# Side-chain swaps in a minibinder against Bacillus UbiE

The target is the ubiquinone/menaquinone biosynthesis methyltransferase UbiE from Bacillus.

Target sequence: MEEEDIQKGYFDIIYSIYALGWTSNLGKTVEFIYSYLKPGESFIFSWEHPVYSNLQYGTEEVAIKSSYHEETSITFETFKGENVQAILYKRKISTYINELNRAGFIIERIEEPEPSSSFDGELAEPSTKYYSLYKARVVPTTFIIKARKQIVL

Starting binder: MIDFLLVKDKKHKKELTKEAMKIVKEYSKKYKSDESDVLYIYIDNGKKLKAKRIKISEVLKVK

All structures and changes in binding described here are computed predictions, unconfirmed by measurement.

## L16M + Y27E + R53Q

How does the starting binder respond to L16M + Y27E + R53Q? Predicted affinity is far lower. The binder shifts: position 16 leaves target Tyr18 and Tyr131, position 27 loses its hydrogen bond to target Glu41, and position 53 releases target Tyr10. The start remains the working design.

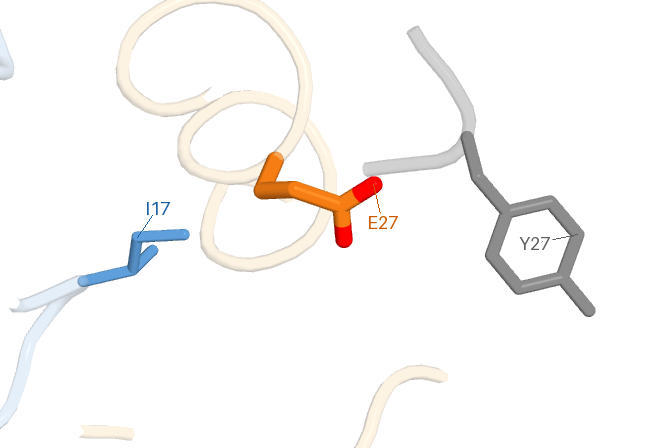
Y27E near target Ile17, old binder overlaid on the new pose, with the old side chain gray, the new orange and target residues blue. Dashes in these pictures mark polar contacts in a single prediction; only those that persist from model to model count as bonds in the text.

## K8L + L16M + Y27E + D37A

What if L16M + Y27E comes with the loop swaps K8L + D37A? The set is predicted to be harmless, but is not kept. Binder Glu27 forms a salt bridge with target Lys146, perhaps offset by repulsion from target Glu41. Binder Ala37 retains backbone bonds to target Asp12. This casts suspicion on R53Q in the previous round without isolating it.

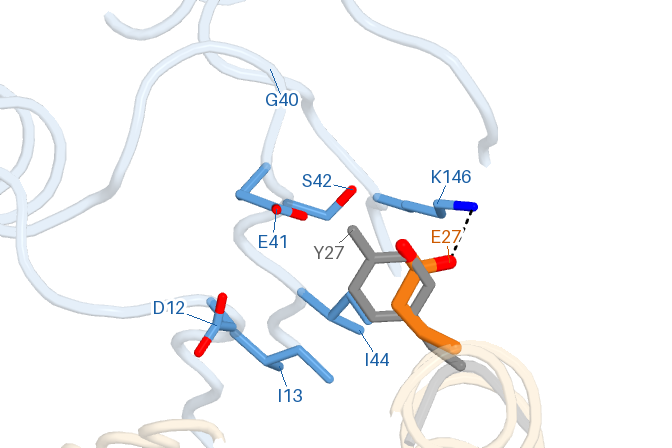
Y27E beside target Glu41 and Lys146.

## H12E + L16M + L39A + I41V

What comes of H12E + L16M in helix 2 with L39A + I41V in strand 1? They are expected to reduce affinity sharply, and no reliable pose emerges. Binder Leu39 and Ile41 both lay against target Ile14, so shortening them may leave hydrophobic surface uncovered.

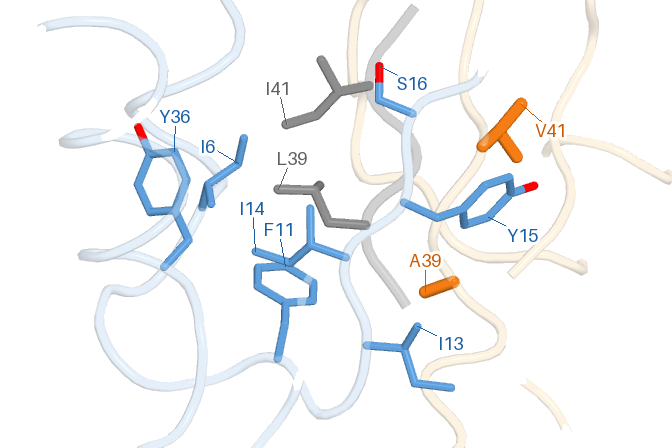
I41V + L39A on the earlier pose, near target Ile14 and Tyr36.

## F4P + V38K + D44Q

Does F4P + V38K + D44Q change binding? The variant is predicted to bind more weakly. Binder Lys38 meets target Asp12, giving up valine's nonpolar contacts with target Ile13 and Tyr15. Binder Pro4 trades target Phe79 for Tyr18 and may distort helix 1.

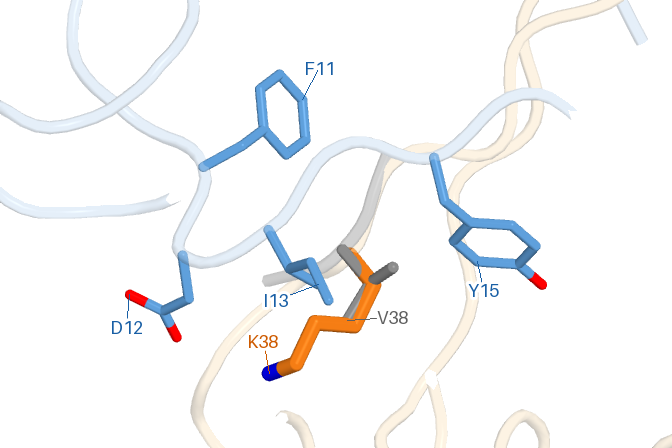
V38K with target Asp12, Ile13 and Tyr15.

## E19Y + L39F + L49W + R53L

How does the more hydrophobic set E19Y + L39F + L49W + R53L fare? It is predicted to impair binding severely, leaving the binder's placement uncertain. Larger rings may crowd the sites of binder Leu39 and Leu49, and leucine cannot reproduce binder Arg53's hydrogen bond to target Tyr10.

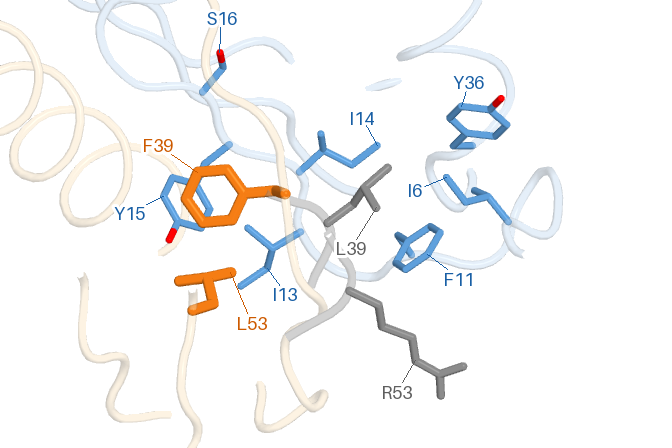
L39F + R53L on the earlier pose, near target Phe11 and Ile14.

## D3V + V24M + K50H

What follows from D3V + V24M + K50H? Predicted affinity is much lower, and the binder sits differently. Binder Asp3's hydrogen bond to target Trp22 disappears. Binder Met24 reaches beyond valine's partners, target Tyr15 and Ile44, so its length may help displace helix 2.

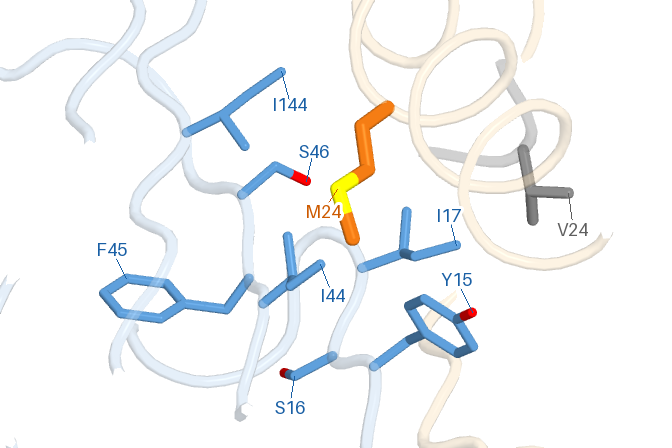
V24M near target Tyr15, Ile44 and Ile144, with the binders overlaid.

## Y31F + V38Q + A51G

What is the effect of Y31F + V38Q + A51G? It is predicted to be very harmful, and the pose moves. Binder Phe31 lacks the hydroxyl for bonding to target Glu41, while polar Gln38 abandons target Ile13 and Tyr15. Either loss could contribute.

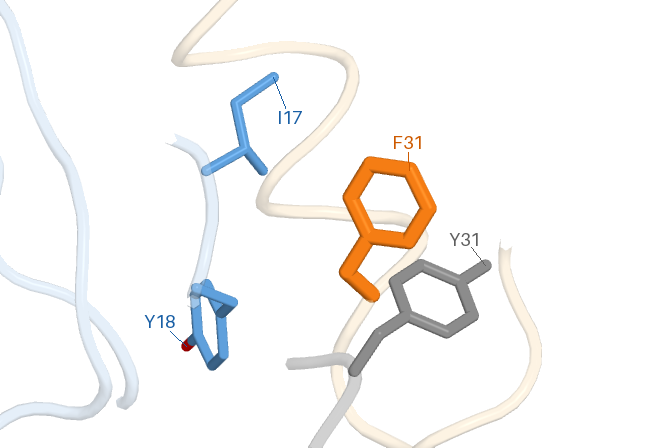
Y31F near target Ile17 and Tyr18, with the binders overlaid.

## I2V + A20E + Y27E + I43L

How does Y27E do alongside I2V + A20E + I43L? The variant is predicted to bind far more weakly. Binder Glu27 again pairs with target Lys146. Binder Glu20 hydrogen-bonds to target Ser46 but brings a charge against target Ile17 and Ile144, probably a costly burial. Binder Glu15 also loses its bonds to target Ser116.

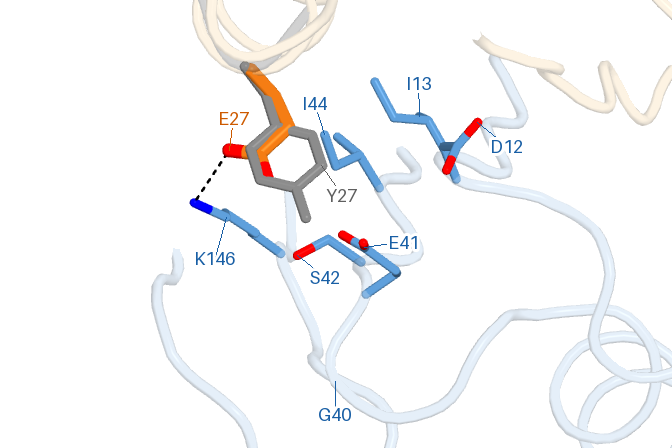
Y27E among target Ile13, Glu41 and Lys146.

## F4W + V24M + L39W + K48Y

What does the added bulk of F4W + V24M + L39W + K48Y do? It is expected to reduce affinity greatly, with no dependable structure to show why. Binder Val24 and Leu39 already rested against hydrophobic target residues, so crowding is plausible.

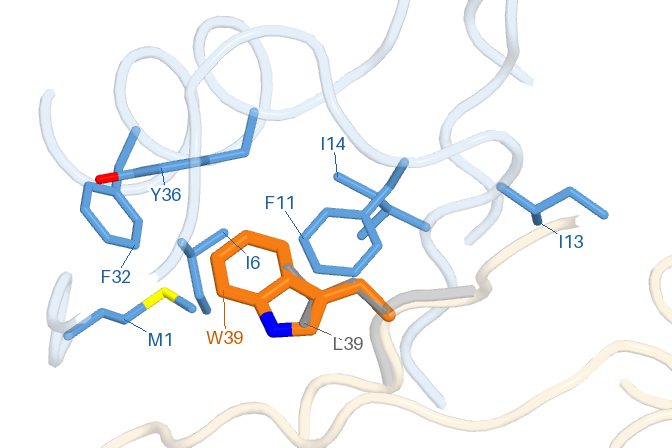
L39W with target Phe11, Phe32 and Tyr36.

## I23D + S28Q + I41V

Where does I23D + S28Q + I41V lead? Predicted affinity is far lower, and the pose is unresolved. Binder Ile23 touched target Ile44, Ile144 and Glu111, a nonpolar and acidic setting that probably suits aspartate poorly despite nearby target Arg109.

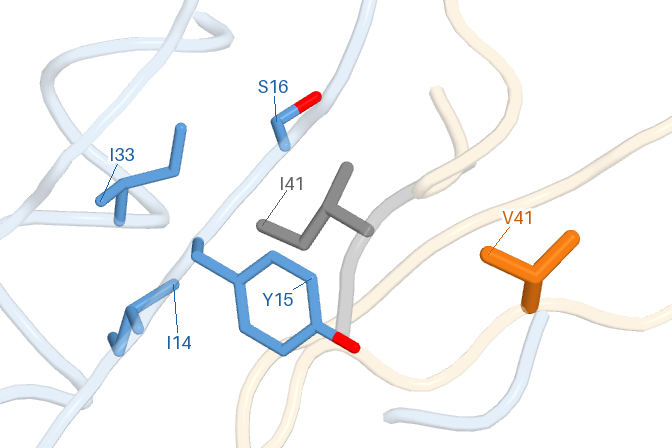
I41V on the earlier pose, near target Ile14 and Ile33.

## I2F + D3E + S28H + A51E

How is I2F + D3E + S28H + A51E received? It is predicted to impair binding greatly, and no clear pose explains it. Binder Ile2 met target Tyr18 and Trp47, and binder Asp3 bonded to target Trp22, so enlarging them may disturb helix 1's fit.

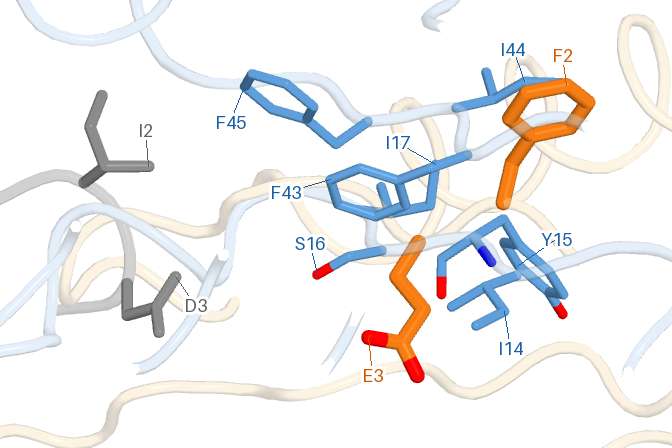
D3E + I2F on the earlier pose, with target Tyr15, Ile17 and Ile44.

## L6R + E15R + Y40W + I41Y

What happens with L6R + E15R in the helices and Y40W + I41Y in strand 1? The variant is predicted to bind much more weakly, in another orientation. Binder Arg15 loses glutamate's bonds to target Ser116, and position 41 no longer pairs with the backbone of target Tyr15. The working design is still the start.

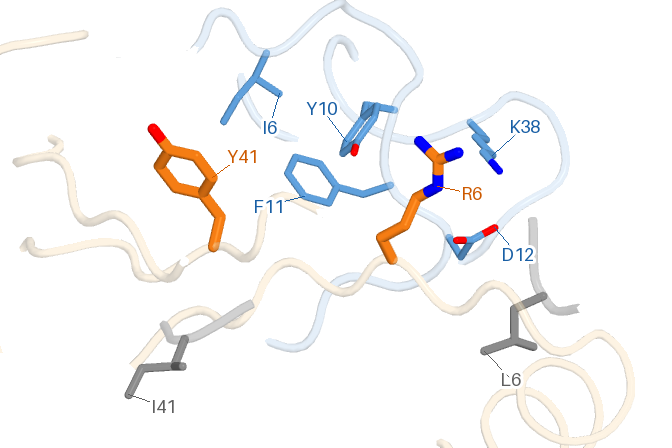
I41Y + L6R near target Ile6, Tyr10 and Lys38, with the binders overlaid.

## Y27E + Y40L + D44Q + K47G

What does Y27E do with Y40L + D44Q + K47G? The set is expected to enhance affinity and becomes the working design. Binder Glu27 bridges to target Lys146, Leu40 keeps tyrosine's contact with target Tyr15, and binder Gln44 and Gly47 make little or no contact. Since that bridge also appeared in rounds with no predicted gain, the contacts do not settle the cause.

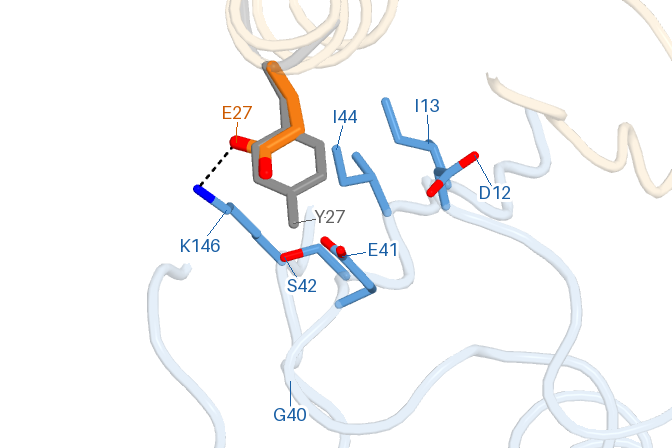
Y27E with target Glu41, Ile44 and Lys146.

## D3L + M21K + L39W + L40V

How does this working design take D3L + M21K + L39W + L40V? The swaps are predicted to be very harmful and are dropped. Binder Trp39 preserves the strand pairing and adds target Phe32. However, position 3 leaves target Trp22 and position 21 leaves target Tyr15, losses that may outweigh the addition.

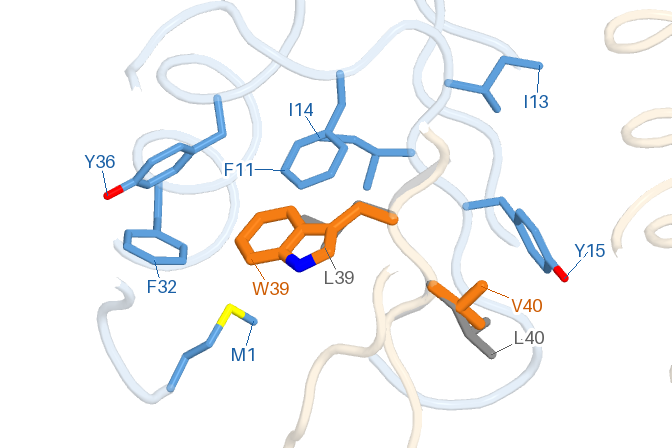
L39W + L40V beside target Tyr15, Phe32 and Tyr36.

## H12E + D37A + V38K

What results when H12E + D37A + V38K, each seen before, come together? They are predicted to improve binding, and all join the working design. Binder Glu12 gains a salt bridge to target Lys129, while Ala37 removes a negative charge beside target Asp12.

Strand 1 also slips by one residue. Binder Lys38 inherits Asp37's backbone bonds to target Asp12, and binder Leu40 and Tyr42 take over the roles of Leu39 and Ile41. This new register may explain why Lys38 fits here, though no swap is tested alone.

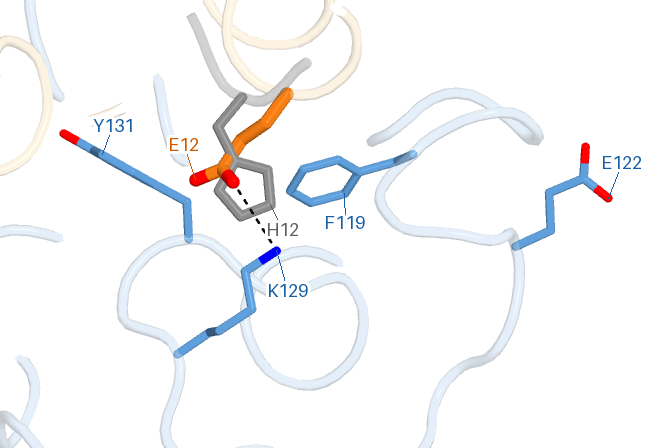
H12E with target Phe119, Lys129 and Tyr131.

## I2R + E27Y + Y31V + E58T

What if tyrosine returns in I2R + E27Y + Y31V + E58T? Predicted affinity is much lower, so the working design stands. Binder Tyr27 forfeits the bridge to target Lys146, Val31 cannot hydrogen-bond through its side chain to target Glu41, and Arg2 leaves target Trp22 and Phe76.

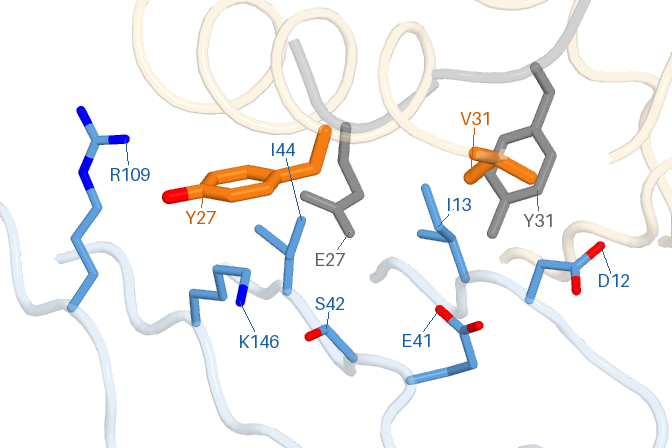
E27Y + Y31V near target Asp12, Glu41 and Lys146.

## L40F + Y42T + L49M

How do the strand swaps L40F + Y42T + L49M turn out? They are expected to reduce affinity steeply and are not kept. Binder positions 40 and 42 lose their backbone pairing and their contact with target Ile14, suggesting that side-chain fit holds the strand in place.

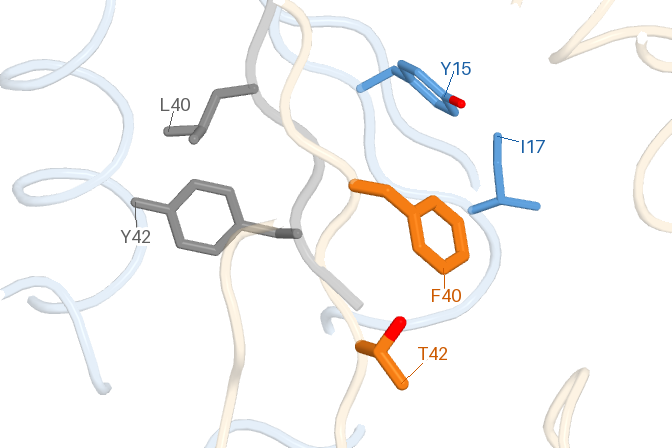
L40F + Y42T near target Tyr15 and Ile17, with the binders overlaid.

## What this target wants from a binder

The best design carries H12E + Y27E + D37A + V38K + Y40L + D44Q + K47G and is predicted to bind far more tightly than the start.

Final binder: MIDFLLVKDKKEKKELTKEAMKIVKEESKKYKSDESAKLLIYIQNGGKLKAKRIKISEVLKVK

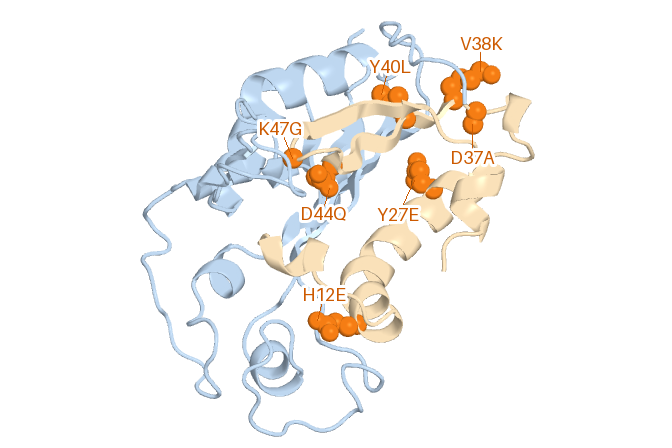
The final complex, target pale blue and binder pale orange, with changed side chains as orange spheres.

The predictions favor a binder strand paired with the target backbone from Asp12 to Ser16. Binder Lys38, Leu40 and Tyr42 make those bonds, with the latter two covering target Ile14 and a neutral Ala37 beside target Asp12.

Along helix 2, they favor nonpolar Ala20, Met21, Ile23 and Val24 against the target patch of Tyr15, Ile17, Ile44 and Ile144. Polar partners flank it: binder Glu12, Glu15, Glu27 and Tyr31 meet target Lys129, Ser116, Lys146 and Glu41, respectively. In helix 1, binder Ile2 and Asp3 offer target aromatics a nonpolar surface and a hydrogen bond.

Because swaps always came in groups, the cautions are inferences. The predictions disfavor charge or extra bulk on helix 2's nonpolar face, removal of the flanking hydrogen bonds, and large size changes in the strand residues facing target Ile14.